# Designing a nanobody against 5-carboxymethyl-2-hydroxymuconate Delta-isomerase

The target is bacterial 5-carboxymethyl-2-hydroxymuconate Delta-isomerase.

Target sequence: MPQIAIEYSANLEGAFDPAALASALHATAAEAIGVELESCKTRLVPVERWVIGDGGPRHAMLHVDFRILSGRDQAAKTRLGEGLLARAAEALKGAEGRFDLQVTVEVHDLDRANYHKISLARAG

Starting nanobody, numbered sequentially rather than by an antibody scheme: QVQLVESGGGLVQVGGSLRLSCVVSGSLFNNVLLGWYRQAPGKRREMVADIYSDGDTYYAGSVKGRFTISRDNAKKTSYLQMNNVKPEDTGVYYCRLVRGQVYWGQGTQVTVSS

Predicted structure:
Amino acid sequence: MPQIAIEYSANLEGAFDPAALASALHATAAEAIGVELESCKTRLVPVERWVIGDGGPRHAMLHVDFRILSGRDQAAKTRLGEGLLARAAEALKGAEGRFDLQVTVEVHDLDRANYHKISLARAG
Amino acid sequence: QVQLVESGGGLVQVGGSLRLSCVVSGSLFNNVLLGWYRQAPGKRREMVADIYSDGDTYYAGSVKGRFTISRDNAKKTSYLQMNNVKPEDTGVYYCRLVRGQVYWGQGTQVTVSS
Repeated sequence: MPQIAIEYSANLEGAFDPAALASALHATAAEAIGVELESCKTRLVPVERWVIGDGGPRHAMLHVDFRILSGRDQAAKTRLGEGLLARAAEALKGAEGRFDLQVTVEVHDLDRANYHKISLARAG
Repeated sequence: QVQLVESGGGLVQVGGSLRLSCVVSGSLFNNVLLGWYRQAPGKRREMVADIYSDGDTYYAGSVKGRFTISRDNAKKTSYLQMNNVKPEDTGVYYCRLVRGQVYWGQGTQVTVSS
């Protein structure tokens, strides 16, 4: 059920491993809030055109939009958000000092009554 | 509009040296990040070196001390001096320019022979 987007300014290409970050976020969510790993779906979105602040080339951003089914309390969502941010910061350690880098995370509730899913399993 | 043309790639012996050049045409040379990236077959494109307009430089750990990036603003050119090359330096080297978007050159092949 987690629907995840990792959006990053394209100047970060080659500065981190986006797929490895996605896997780390999935593991963090499984540990923090008990979601199934196979239900976590991340889209990796390089942002091809961006303006941050004064538009200088040192600016870079990475933003995680992490959507989970409603029902968890604020303390759980705060722990999740902090864990996700820590993982993103770790993934971008190799980019430190090269950019004026802003890393952000949002945790949002999906409306449980309006979330619909079907699994179309491959025949085994 | 903005174009990046690499030159200087080729065959080089282990321990040897090679200098790559990237000429930038267009109006975006002021306040830009210039860089060099490389890609070996079957691997992800990785940063090699970056240089800002104020002269600050950054290097991948695997090339630090061996490679030097520089820029000549009057010639609108970025250089990558590759010294003491190793087999793992083999790949396609791409010039890169950043200002609100990323521009790539076509790449130049560097092959390190033993």

Nothing here is measured: every structure and every effect on binding is a computed prediction.

## CDR3 and position 58 of CDR2

Problem: Hypothetically, would V98R make this nanobody worse or better at binding the target?

Solution: Worse, the prediction says. Neither the starting design nor this CDR3 mutant has a reliable placement on the target, so contacts cannot explain why. The starting design remains the running best.

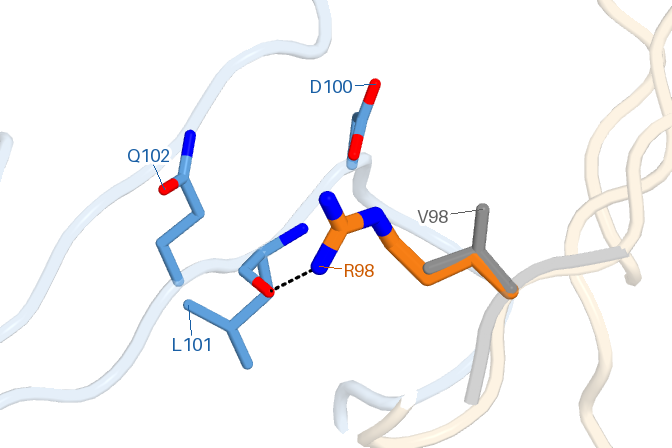
V98R near target D100, L101 and Q102, with the old binder laid onto the new pose; the old side chain is gray, the new one orange and target residues blue. Each close-up shows one of several predicted models, with close polar atoms joined by dashes; the text goes by what most predictions agree on, which may be fewer bonds.

Problem: Would one expect R96M to bind less well than the running best?

Solution: No, comparable binding is expected. The methionine, also in CDR3, finds no consistent partner on the target, and the binder keeps R96.

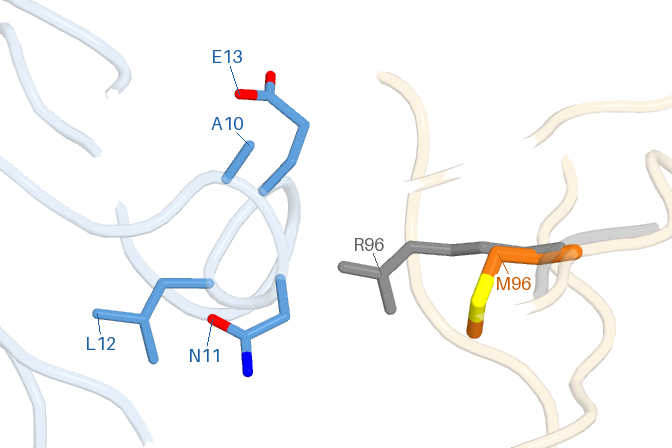
R96M beside target A10, N11, L12 and E13.

Problem: How does the G100I mutant bind compared with the running best?

Solution: About as well, as modelled. The binder's placement is uncertain with either residue at this CDR3 position, and glycine stays.

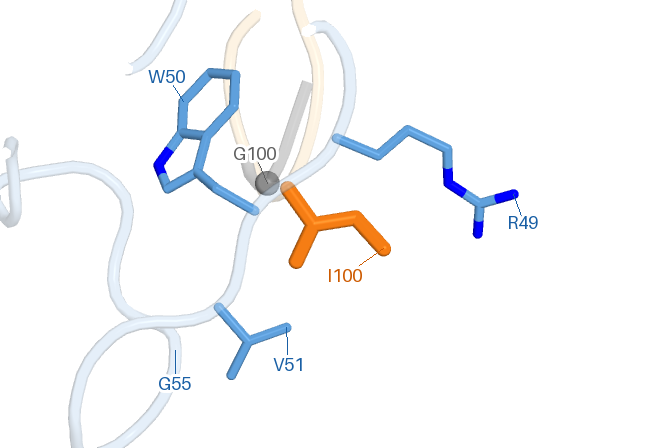
G100I with target R49, W50, V51 and G55.

Problem: Consider Y58D. Does it raise, lower or preserve binding?

Solution: It lowers predicted binding. A small acid replaces an aromatic ring in CDR2, perhaps removing useful packing surface, but neither design docks clearly enough to tell.

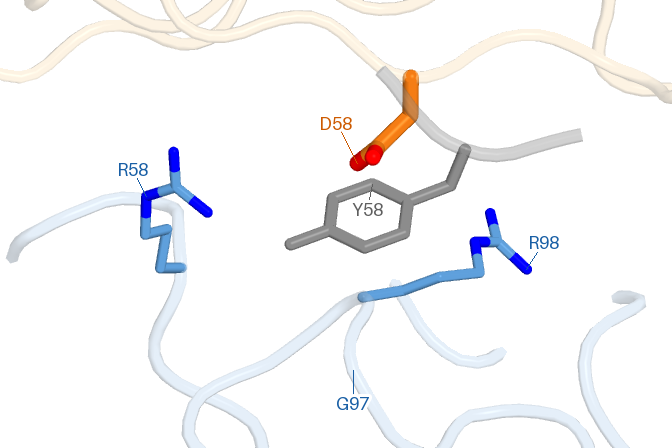
Y58D near target R58, G97 and R98.

Problem: What consequence does G100R have for binding?

Solution: Essentially none is predicted. Where the pose was uncertain before, the new arginine rests against target V51 and forms a backbone-to-backbone hydrogen bond with target W50. These contacts bring no clear advantage, so the change is left behind.

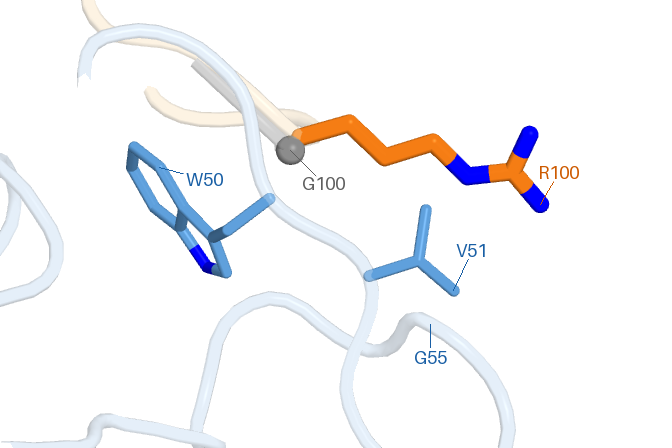
G100R with target W50, V51 and G55.

Problem: Would Y58R make the binder worse or better?

Solution: Worse, by computed binding, and again there is no dependable pose. Both charges have now fared poorly here, which suggests that the position prefers a neutral or aromatic side chain.

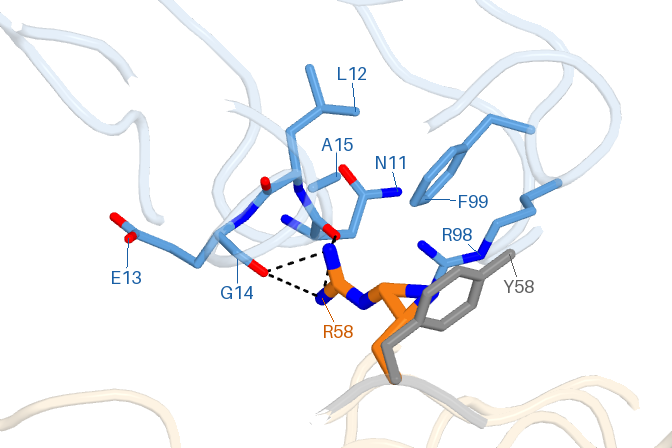
Y58R near target N11 to A15, R98 and F99, with the old binder laid onto the new pose.

Problem: Is Y58F expected to bind less well than the running best?

Solution: No, better binding is predicted, and this mutant becomes the running best. The previously unsettled binder now has a defined pose, with its F58 against target G97 and R98. A flat ring plausibly suits the exposed backbone of a glycine and the long side chain of an arginine.

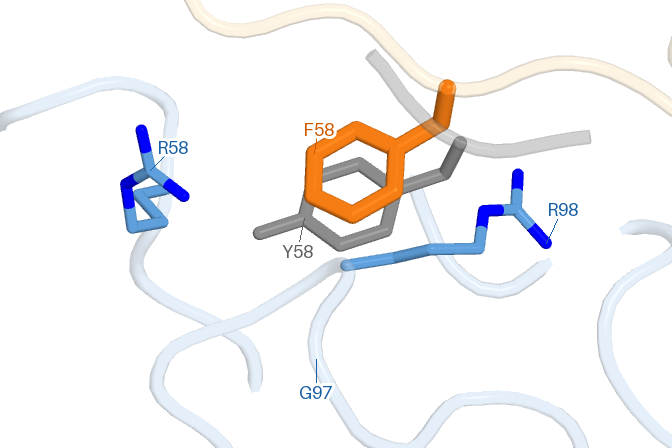
Y58F beside target R58, G97 and R98.

Problem: How does G100A compare with the running best, which now carries Y58F?

Solution: It is predicted to bind far more weakly. Binder G100 makes a backbone hydrogen bond with target W50, and with alanine the whole pose becomes uncertain. Crowding is a doubtful explanation, since the much larger arginine made that same bond earlier.

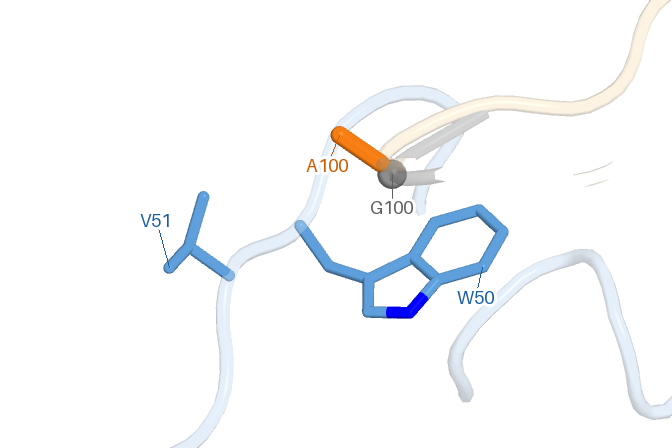
G100A with target W50 and V51.

Problem: Consider V98S. Does binding rise, fall or hold?

Solution: Predicted binding rises greatly, and V98S joins Y58F in the running best. Valine leaned on target W50, whereas serine only grazes target N11 and P57. The gains appear elsewhere: binder L33 meets target F99, binder R96 meets target N11, and binder R99 hydrogen-bonds to the backbone of target G55. A small residue may let its neighbours settle closer, which would also fit the poor result with arginine.

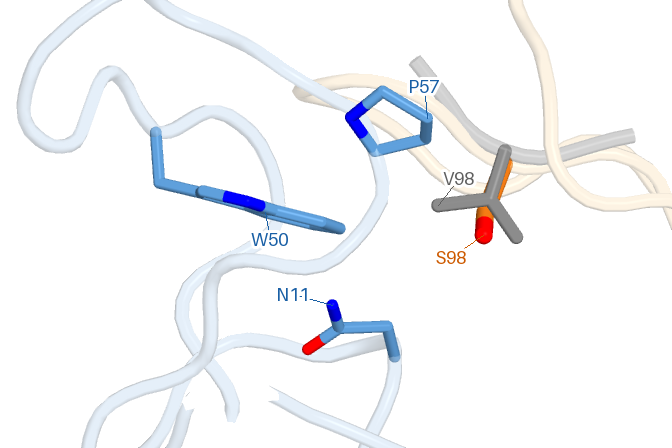
V98S among target N11, W50 and P57.

## Around the target's P57 and R98 loops

Problem: What does L33I do to binding?

Solution: Modelled binding becomes weaker. In CDR1, leucine reaches target F99, but isoleucine touches target P57 instead. Binder R99 also gains contact with that proline, while binder Y52 loses it. The two isomers are similarly hydrophobic, so shape is the likely cause.

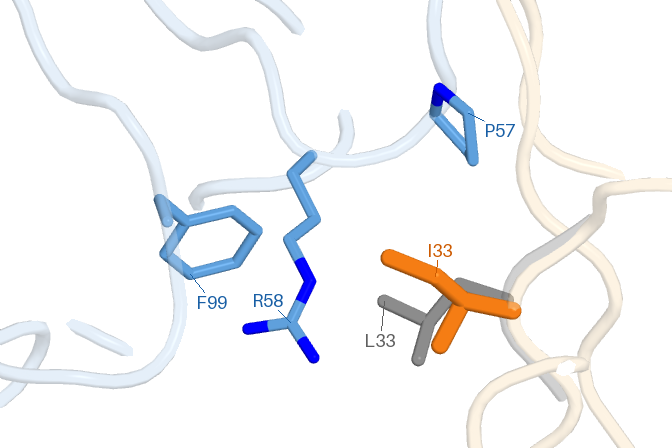
L33I with target P57, R58 and F99.

Problem: Hypothetically, would R99F make binding worse or better?

Solution: Worse, as predicted. Phenylalanine lies against target P57, but the hydrogen bond to the backbone of target G55 disappears, and binder L33 loses target F99. A rigid, uncharged ring seems a poor substitute for a flexible, basic side chain here.

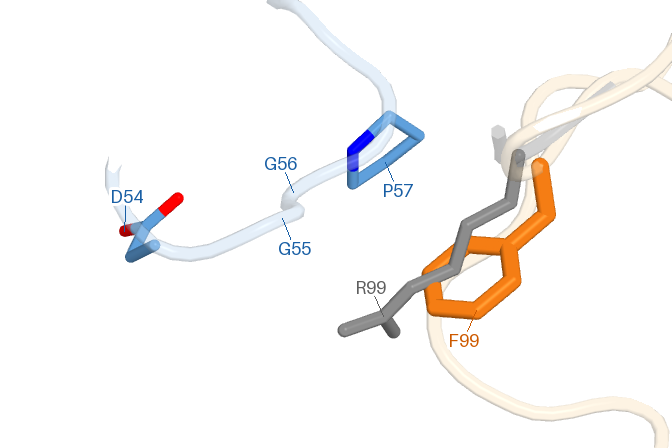
R99F beside target D54, G55, G56 and P57.

Problem: Would one expect Y52I to bind less well than the running best?

Solution: Yes, it is predicted to bind less well. This CDR2 tyrosine lies against target P57 and R58 and hydrogen-bonds to the backbone of target R98. Isoleucine keeps only the packing. Target R58 gains a salt bridge with binder D50 and a hydrogen bond with the backbone of binder D56, but loses its salt bridge with binder D54. Binder L33 also leaves target F99. The new bonds apparently do not cover the losses.

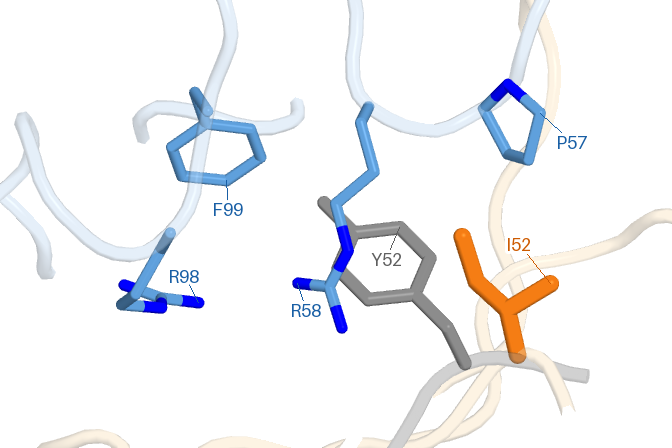
Y52I with target P57, R58, R98 and F99.

Problem: How does the reversion F58Y bind compared with the running best?

Solution: Much the same, in the prediction, so the binder keeps F58. Tyrosine preserves the packing against target G97 and R98 and adds a hydrogen bond to that glycine's backbone. Phenylalanine's earlier advantage does not show with V98S present, and the contacts do not say why.

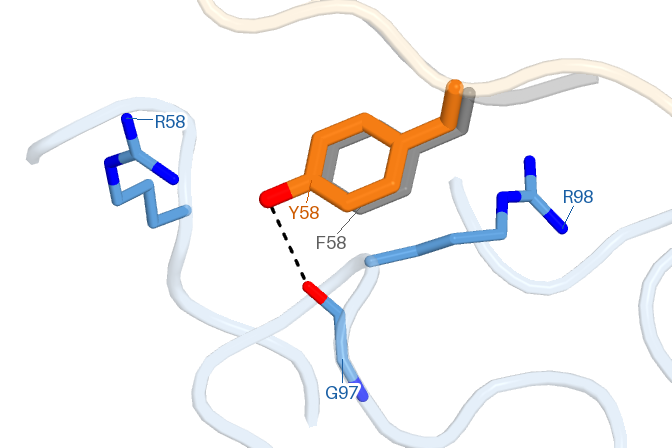
F58Y near target R58, G97 and R98.

Problem: Consider Y52R. Does it raise, lower or preserve binding?

Solution: It sharply lowers computed binding, and the binder no longer docks convincingly. The tyrosine touched both R58 and R98 of the target, so a positive charge in its place may add repulsion to the loss of the ring.

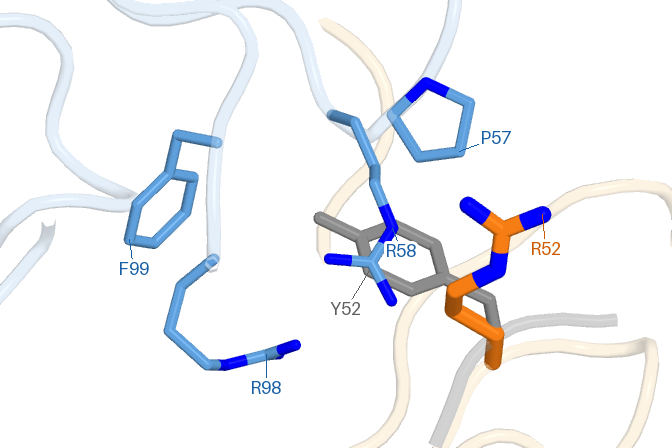
Y52R with target P57, R58, R98 and F99.

Problem: What consequence does R99K have for binding?

Solution: Predicted binding is about unchanged, and arginine stays. Lysine trades the hydrogen bond to target G55 for contact with target P57, as phenylalanine did, yet pays no clear penalty. That suggests flexibility or positive charge matters more than the bond itself.

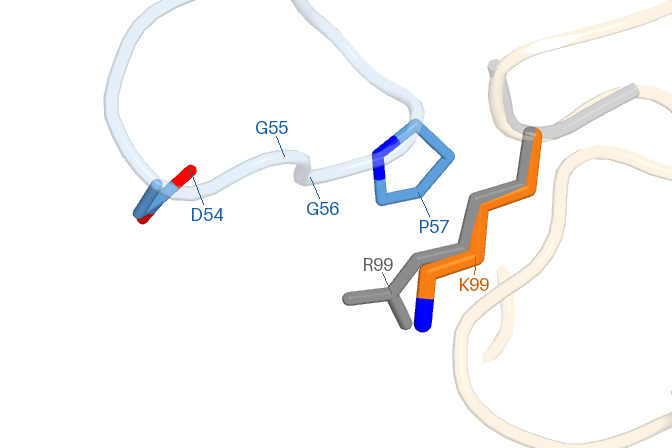
R99K beside target D54, G55, G56 and P57.

Problem: Would N31D make this binder worse or better at binding?

Solution: Better, according to the model, and the change is carried forward. Both asparagine and aspartate sit against target P57 from CDR1, and binder R99 now touches that proline too. A negative charge may suit this arginine-rich part of the target, although the aspartate forms no salt bridge with it.

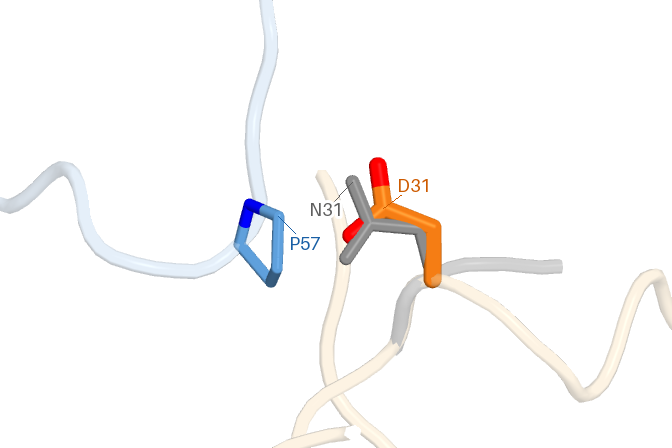
N31D next to target P57.

## Backbone contacts at target W50 and G97

Problem: Is G100Q expected to bind less well than the running best?

Solution: No, comparable binding is predicted, so glycine remains. Glutamine keeps the backbone hydrogen bond with target W50, adds packing against target W50 and V51, and hydrogen-bonds to the backbone of target G55. The cost of ordering a flexible polar side chain may offset these additions. Alanine's large loss, in an earlier design, stays unexplained.

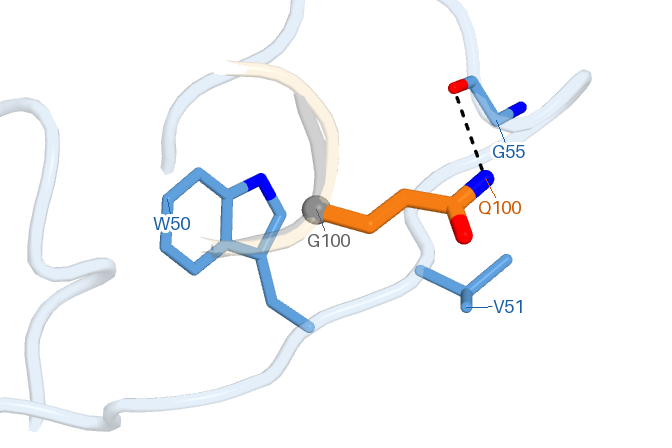
G100Q with target W50, V51 and G55.

Problem: With N31D in place, how does F58Y compare with the running best?

Solution: It is modelled to bind about equally well, and it is not adopted. Either ring covers target G97 and R98, and tyrosine's extra hydrogen bond to the glycine backbone again brings no evident benefit.

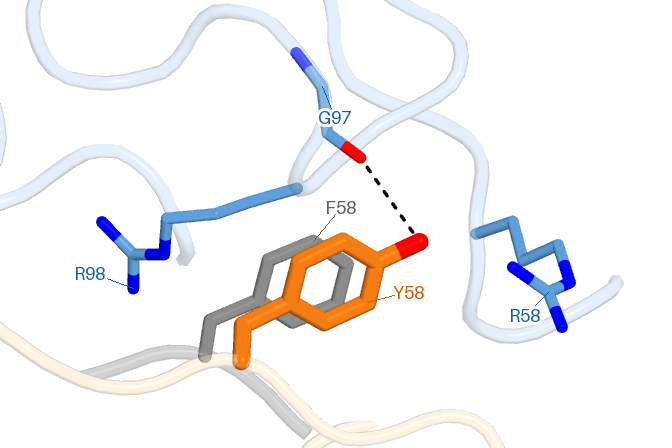
F58Y beside target R58, G97 and R98.

## The whole interface

The best design overall is N31D+Y58F+V98S. It has a confidently modelled interface and is predicted to bind far better than the starting nanobody.

Final sequence: QVQLVESGGGLVQVGGSLRLSCVVSGSLFNDVLLGWYRQAPGKRREMVADIYSDGDTFYAGSVKGRFTISRDNAKKTSYLQMNNVKPEDTGVYYCRLSRGQVYWGQGTQVTVSS

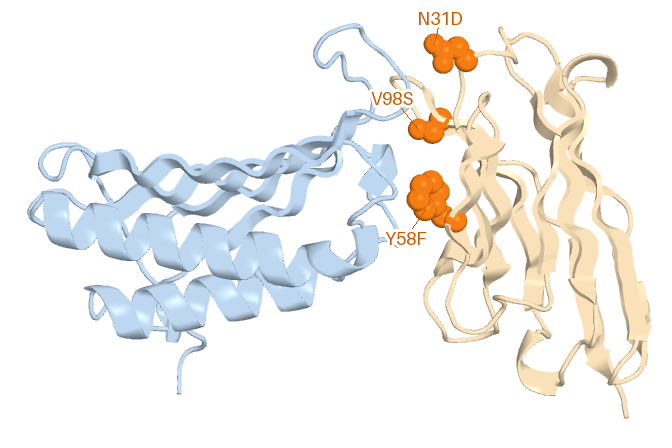
The final complex, with the target pale blue, the binder pale orange and the side chains changed by N31D+Y58F+V98S as orange spheres.

The predictions favor a binder that meets the target's two arginine-bearing loops with rings and acids. Tyrosine at binder position 52 spans both loops, and either phenylalanine or tyrosine at 58 covers target G97 and R98. Aspartate is preferred at binder 31, beside target P57, and leucine at 33, against target F99. Binder D50 forms a salt bridge with target R98, which binder Y37 and M47 also contact, while binder D54 and D56 pair with target R58. No mutant tests those five positions.

In CDR3, the predictions favor a small serine at 98 and a flexible, basic residue at 99. Position 100 bonds to target W50 through its backbone, and no replacement tried there improves on glycine. Binder R96, Q101 and V102 extend the interface over target A10, N11, R49 and W50.

The changes the predictions disfavor in the binder are a charge at 58, isoleucine at 33 or 52, arginine at 98, phenylalanine at 99 and, most strongly, arginine at 52 and alanine at 100.